Scientist: The target is a homing endonuclease LAGLIDADG domain-containing protein from a Flavobacteriales bacterium: MRKSGRPSNAPKKLKDGFYMSISITNTSRSVRIMRETFEQMKLVETQYKDRNFKYLGQVKDNFWINGENKGKATT

The starting nanobody, numbered sequentially along its chain, is: QLQLVESGGGLVQAGGSMRLSCAASRNVYLDTMGWHRQAPGKQRELVAKIYDRTPTYADSVKGRFTISRDNTKNTVYLQMNSLKVEDTAVYYCAANSLRSGKVYWGQGTQVTVSS

In silico complex, binder last:
């Protein structure tokens, strides 16, 4: 499949980092984003604190090491 | 990759009005869009920014400048009214990508306000 030159639709493992959800105004959608450092994540939190910012957790080696899913694999 | 192209700058007399435009090369509705300016010998400063539909302004331009966006045209505007000589600067369009945190800058457009 991947060797056919078409982009894969397989679920991607999450890279290590700090994950957040930011709500999109006028929709029920949100965007999951990641920053590599805690400081970068705090800047996003400050910028979007009035926009339904939600910290999701830190991923390390395919596991959530904090947040509501602590201890679970990212799949 | 995001490209930003400003237009609309030029020479204007004090008390006049001018509208700047910033065309983005892709959809930017998730991004915080903004205008910054740099006068000779000064540091670049934020003039106005807009996330979604909520604008924020520097104190020096409140009531005189209005930032707006048209997401169907991927364009951001800065309406400048009651212009003063101290508004003379190069004005830069900026986009702060929500997904990456990277900031993209335009090339700038000169605004010169004469007395």
């Amino acid at each position: 499949m991947r060797k056919s030159g078409r982009p894969s639709n397989a679920p991607k493992k999450l890279k290590d980092g700090f994950y957040m959800s930011i709500s999109i105004t006028n929709t029920s959608r949100s965007v999951r984003i990641m920053r590599e450092t805690f400081e970068q994540m705090k800047l996003v939190e400050t910028q979007y604190k009035d926009r339904n910012f939600k910290y999701l957790g830190q991923v390390k080696d395919n596991f959530w090491i904090n947040g509501e899913n602590k201890g679970k694999a990212t799949t | 990759q995001l490209q930003l192209v400003e237009s609309g700058g030029g020479l204007v007399q004090a008390g006049g009005s001018m509208r700047l435009s910033c065309a983005a090369s892709r959809n930017v509705y998730l991004d915080t869009m903004g205008w910054h300016r740099q006068a000779p010998g000064k540091q670049r400063e934020l003039v106005a920014k807009i996330y979604d539909r909520t604008p924020t302004y520097a104190d020096s331009v409140k009531g005189r400048f209005t930032i707006s966006r048209d997401n169907t045209k991927n364009t951001v505007y800065l309406q400048m009214n009651s212009l003063k000589v101290e508004d003379t600067a190069v004005y830069y369009c900026a986009a702060n990508s929500l997904r990456s945190g990277k900031v993209y800058w335009g090339q700038g457009t000169q605004v010169t306000v004469s007395s």

All structures and binding outcomes here are computed, not measured.

The first trial changes the binder's Y to D at position 29, R to I at 53, N to T at 96 and S to T at 100. The old residues only graze the target: Y29 at I24 and R29, R53 at T25 and N26, N96 at Q47, and S100 at R35. How does binding shift, if at all?

Colleague: It is predicted to shift downward, so the starting design remains the baseline. No reliable pose emerges, and no single edit can be blamed.

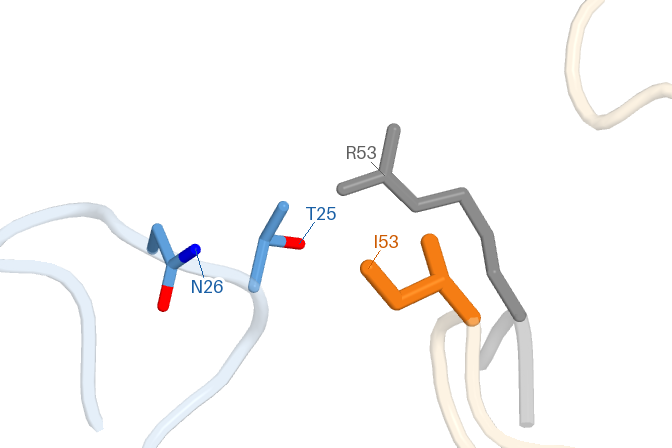
R to I at position 53 beside target T25 and N26, with the old side chain gray, the new orange and target residues blue. In every panel, a dashed line is a polar contact in that particular model; the text counts only contacts that most of the models share.

Scientist: Next come Y to F at position 29, L to N at 30, L to A at 98 and G to L at 101. Binder L30 rests on target I24, and G101 brushes target R35. L98 sits against target I22, I33 and Y48, with a backbone hydrogen bond to R35. Is this variant likely to be stickier?

Colleague: No, it is predicted to be far less sticky, with no dependable pose. Removing both leucines may cost hydrophobic packing, though their effects aren't isolated.

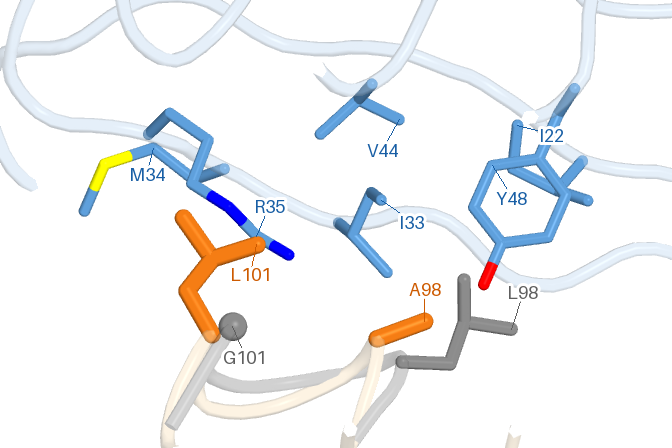
L to A at position 98 and G to L at 101, laid onto the earlier pose, with target I22, I33, R35 and Y48.

Scientist: Binder T54 lightly touches target R51, as S97 does target R35. Is complex formation favoured or disfavoured by T to A at position 54 with S to R at 97?

Colleague: Favoured, in the predictions, and both edits enter the baseline. The new residues touch the same partners just as lightly, so the contacts don't explain the gain.

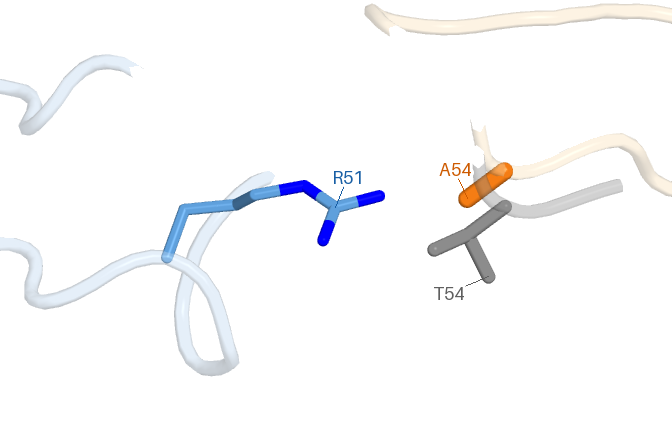
T to A at position 54, with target R51.

Scientist: Does G to W at position 101, where the binder skims target R35, compromise binding relative to the baseline?

Colleague: Yes, it severely compromises predicted binding, leaving no trustworthy pose. This part of CDR3 may need glycine's small size or backbone freedom.

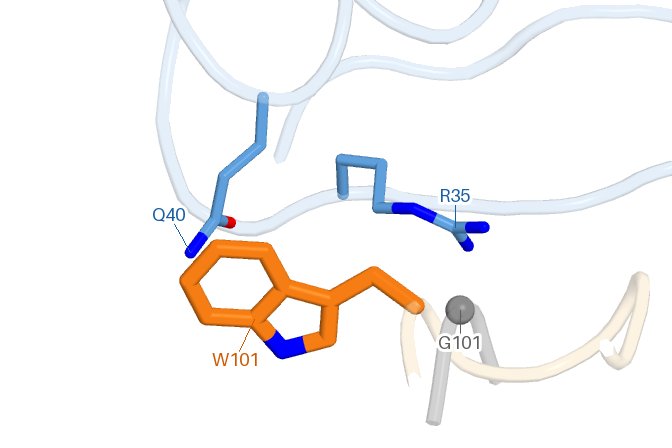
G to W at position 101, with target R35 and Q40.

Scientist: Binder Y51 lies against target Y48 and R51, while N96 grazes target Q47. Does Y to L at position 51 with N to T at 96 do anything to binding?

Colleague: Yes, it weakens modelled binding. L51 meets target Q47 and Y48, T96 has no lasting contact, and binder T32 loses a hydrogen bond to target Y48. The missing aromatic ring may matter, but either edit could contribute.

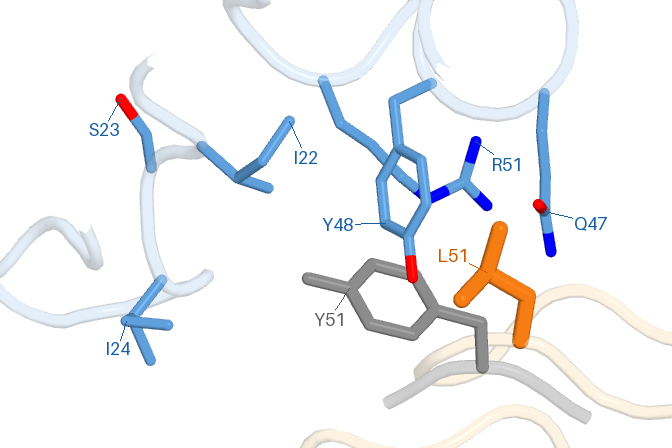
Y to L at position 51, with target Q47, Y48 and R51.

Scientist: Take T to F at position 32, Y to M at 51, R to Y at 97 and S to D at 100. Binder T32 hydrogen-bonds to target Y48, which Y51 also contacts, while R97 and S100 skim target R35. Which way does binding shift, if at all?

Colleague: Sharply downward, by prediction. Without a credible pose, the contacts can't say why.

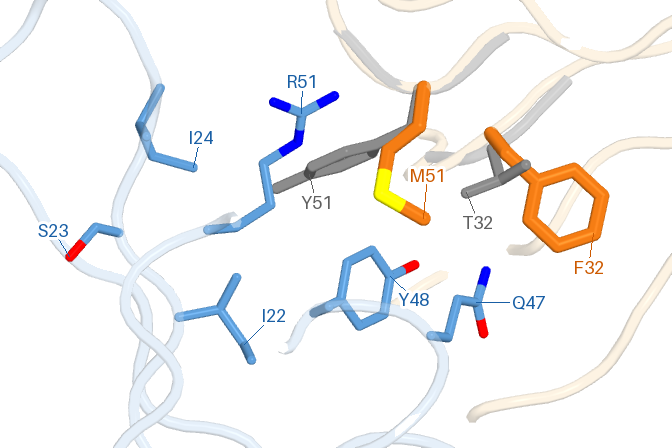
Y to M at position 51 and T to F at 32, laid onto the earlier pose, with target Q47, Y48 and R51.

Scientist: Is Y to F at position 51, against target Y48 and R51, likely to make the binder stickier?

Colleague: Yes, it is expected to be stickier, and F51 joins the baseline. The ring now nestles among target I22, I24, Y48 and N52, although binder T32 loses its hydrogen bond to Y48. Dropping the hydroxyl probably suits this largely hydrophobic patch.

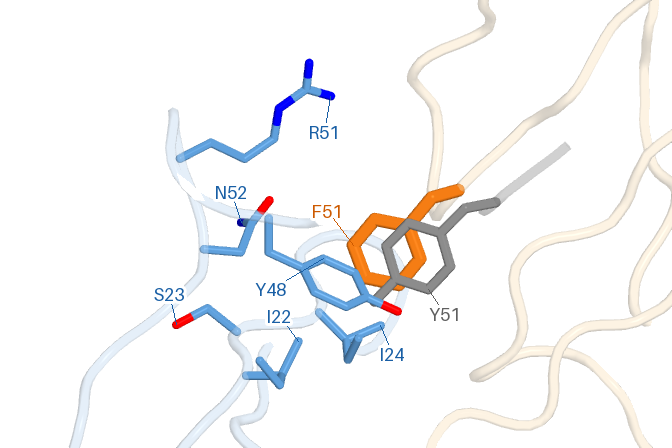
Y to F at position 51, with target I22, I24, Y48, R51 and N52.

Scientist: Now F to L at position 51, R to E at 53, A to T at 54 and R to A at 99. F51 occupies that patch, R53 leans on target N26, and A54 grazes target R51. R99 makes a backbone hydrogen bond to target R35 and lies near the like-charged target R29. Is complex formation favoured or disfavoured?

Colleague: Strongly disfavoured in the computation, with no reliable pose. Losing the ring is one plausible cause among several.

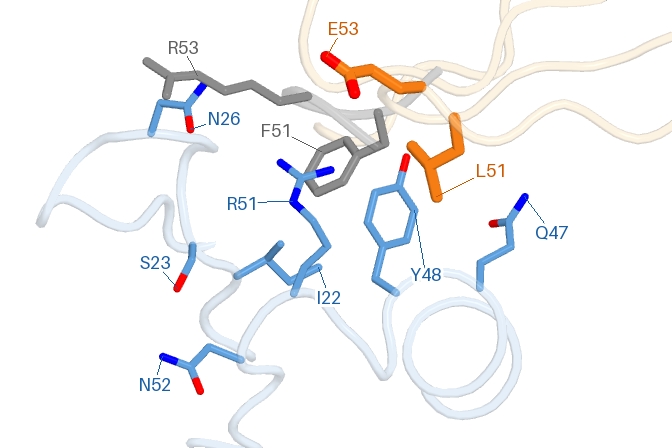
F to L at position 51 and R to E at 53, with target I22, N26, Y48 and N52.

Scientist: Consider V to S at position 28, Y to D at 29, R to D at 97 and S to T at 100. Binder V28 has no stable contact, Y29 now rests on target T27 and hydrogen-bonds to target R29, and R97 and S100 brush target R35. Do these edits compromise binding?

Colleague: Yes, predicted binding falls steeply. S28 stays unengaged, D29 only grazes target R29, and D97 and T100 still brush R35. Binder L30 loses its packing against target V31, so CDR1 may have shifted.

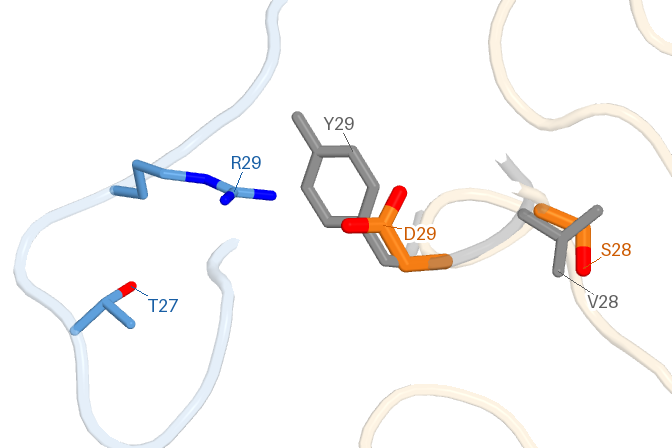
Y to D at position 29 and V to S at 28, with target T27 and R29.

Scientist: Does G to D at position 101, at the edge of target R35, do anything to binding?

Colleague: Yes, it greatly weakens computed binding, and the pose becomes uncertain. Aspartate could in principle pair with arginine, but keeping glycine seems to matter more.

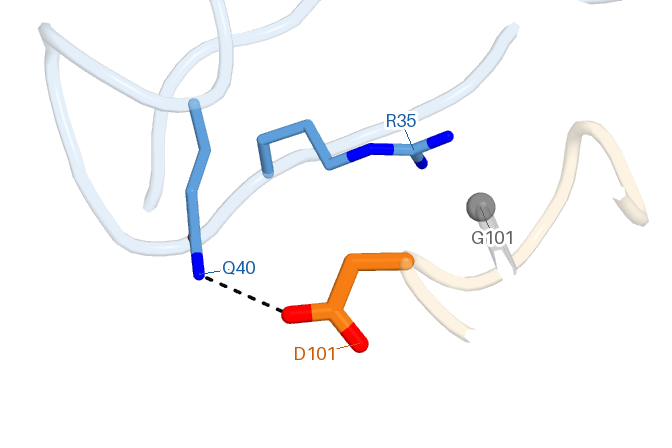
G to D at position 101, with target R35 and Q40.

Scientist: Binder Y29 engages target T27 and R29, while T56 has no regular partner. How does binding shift with Y to D at position 29 and T to S at 56?

Colleague: It isn't predicted to shift appreciably, so the baseline stays. Neither new residue holds a target contact, which suggests the tyrosine's interactions are dispensable.

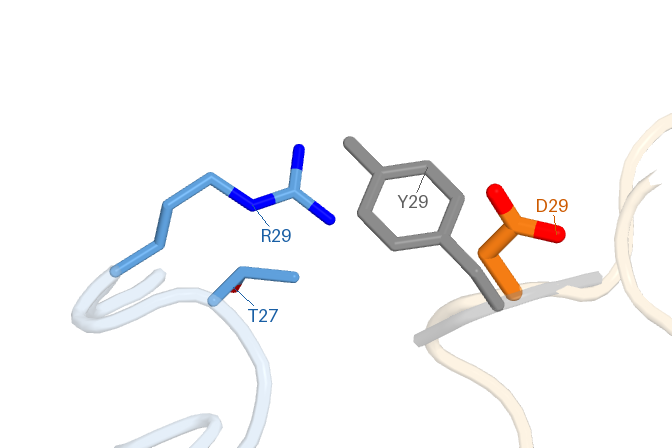
Y to D at position 29, with target T27 and R29.

Scientist: Is F to M at position 51, among target I22, I24, Y48 and N52, likely to make the binder stickier?

Colleague: No, it is modelled as less sticky. M51 lies against target Q47, Y48 and R51 instead, and binder L98 loses contact with target V31. A flexible chain apparently fills the patch less well than a flat ring.

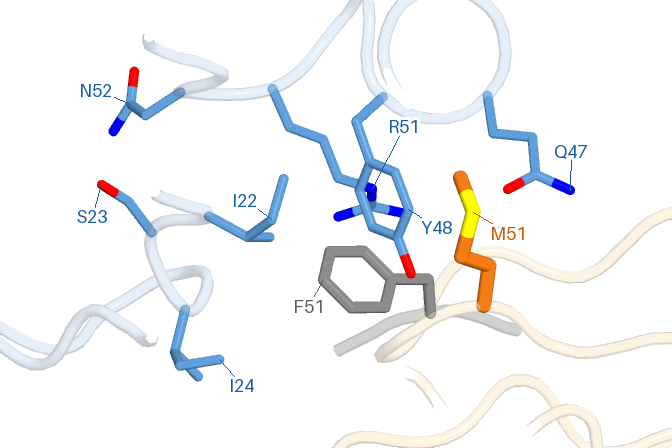
F to M at position 51, with target I22, I24, Q47, Y48, R51 and N52.

Scientist: Next are Y to D at position 29, F to L at 51, N to T at 96 and S to T at 100. Y29 and F51 have the contacts just described, while N96 and S100 graze target Q47 and R35 respectively. Is complex formation favoured or disfavoured?

Colleague: Heavily disfavoured, the predictions say. L51 keeps only target Y48, D29 and T96 lack steady partners, and T100 grazes R35. Binder L30 and R53 lose their packing against target V31 and N26 respectively, and D52 loses its hydrogen bond to target T25's backbone. The edits together seem to loosen the wider interface.

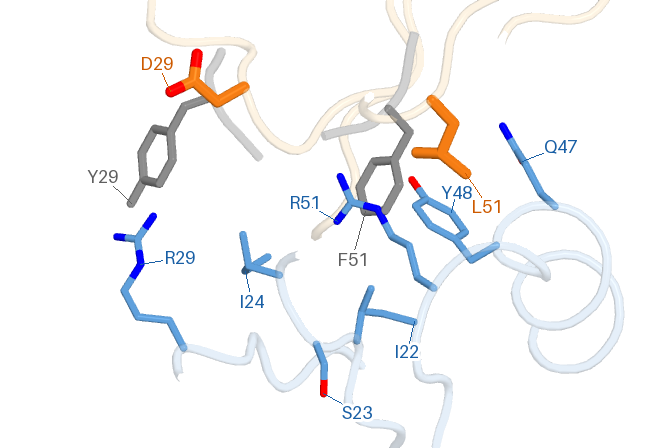
F to L at position 51 and Y to D at 29, with target I22, I24, R29 and Y48.

Scientist: Binder L98 sits among target I22, V31, I33 and Y48, with a backbone hydrogen bond to R35. Does L to H at position 98 compromise binding?

Colleague: Yes, the predicted loss is large, and no convincing pose remains. Polar histidine is probably a poor match for those hydrophobic neighbours.

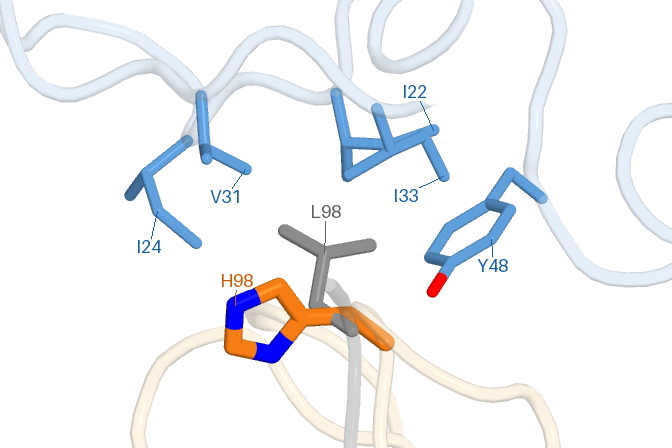
L to H at position 98, with target I22, V31, I33 and Y48.

Scientist: Take Y to D at position 29, L to I at 30, D to S at 52 and N to D at 96. Y29 engages target T27 and R29, L30 meets target I24 and V31, and N96 grazes target Q47. D52 lies along target I24, T25 and N26, hydrogen-bonding to T25 and N26. Does this do anything to binding?

Colleague: Yes, it strengthens predicted binding, and all four edits enter the baseline. I30 keeps target I24 and V31, S52 rests against target T25 and bonds to its backbone, and D96 gains a hydrogen bond to target Q47. D29 has no steady partner, and binder R53 leaves target N26. A carboxylate accepting a bond from glutamine may help, but no edit can be credited alone.

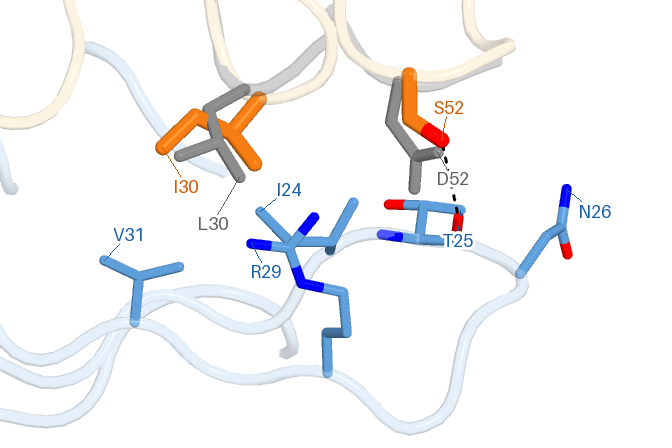
D to S at position 52 and L to I at 30, with target I24, T25, N26 and V31.

Scientist: How does binding shift with G to P at position 101, where glycine lightly touches target R35?

Colleague: Far downward, as computed. P101 presses against R35, and new hydrogen bonds link binder T32, R99 and S100 to target Y48, R32 and R35 respectively. But R99 loses its packing against target V31 and its backbone bond to R35. Rigid proline may reshape the loop at a cost the new contacts don't repay.

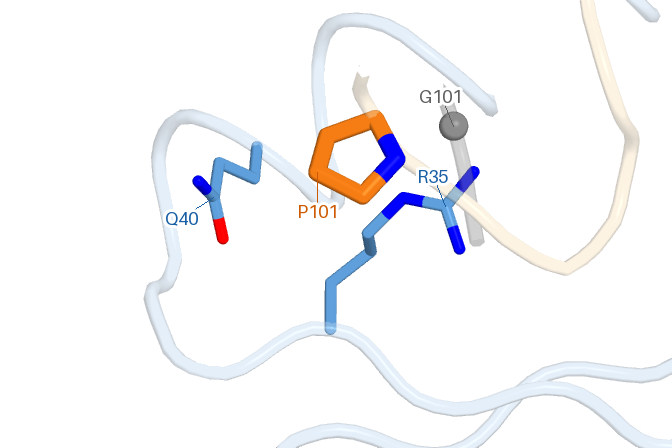
G to P at position 101, with target R35 and Q40.

Scientist: Which design is best overall?

Colleague: The baseline carrying D29, I30, F51, S52, A54, D96 and R97. Its predicted binding is far better than the starting design's, with moderate confidence in the modelled interface. Its sequence is: QLQLVESGGGLVQAGGSMRLSCAASRNVDIDTMGWHRQAPGKQRELVAKIFSRAPTYADSVKGRFTISRDNTKNTVYLQMNSLKVEDTAVYYCAADRLRSGKVYWGQGTQVTVSS

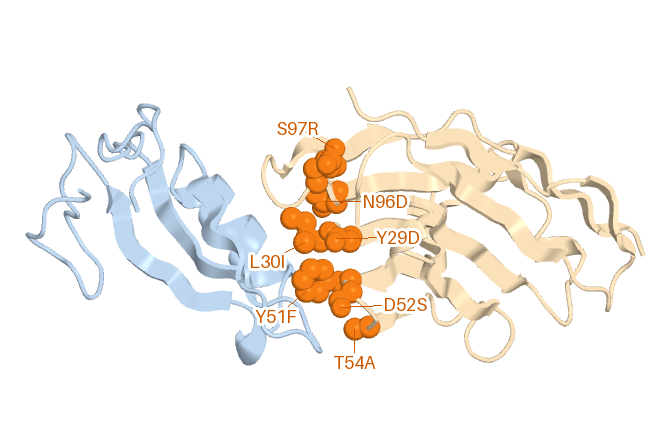
The final complex, with the target pale blue, the binder pale orange and side chains that differ from the start as orange spheres.

Scientist: What does this target want from a binder?

Colleague: The predictions favour hydrophobic side chains against target I22, I24, V31, I33 and Y48: on the binder, phenylalanine at 51, leucine at 98, and isoleucine or leucine at 30. Around these, the favoured design has short polar residues, S52 and D96, hydrogen-bonding to target T25 and Q47, though neither edit is tested alone. Binder L98 and R99 add backbone hydrogen bonds to target R35, while tyrosine at binder position 29 appears optional.

The predictions also favour keeping glycine at 101, despite its slight contact. They argue against bulk, negative charge or proline there, against histidine at 98, and against giving up the aromatic ring at 51.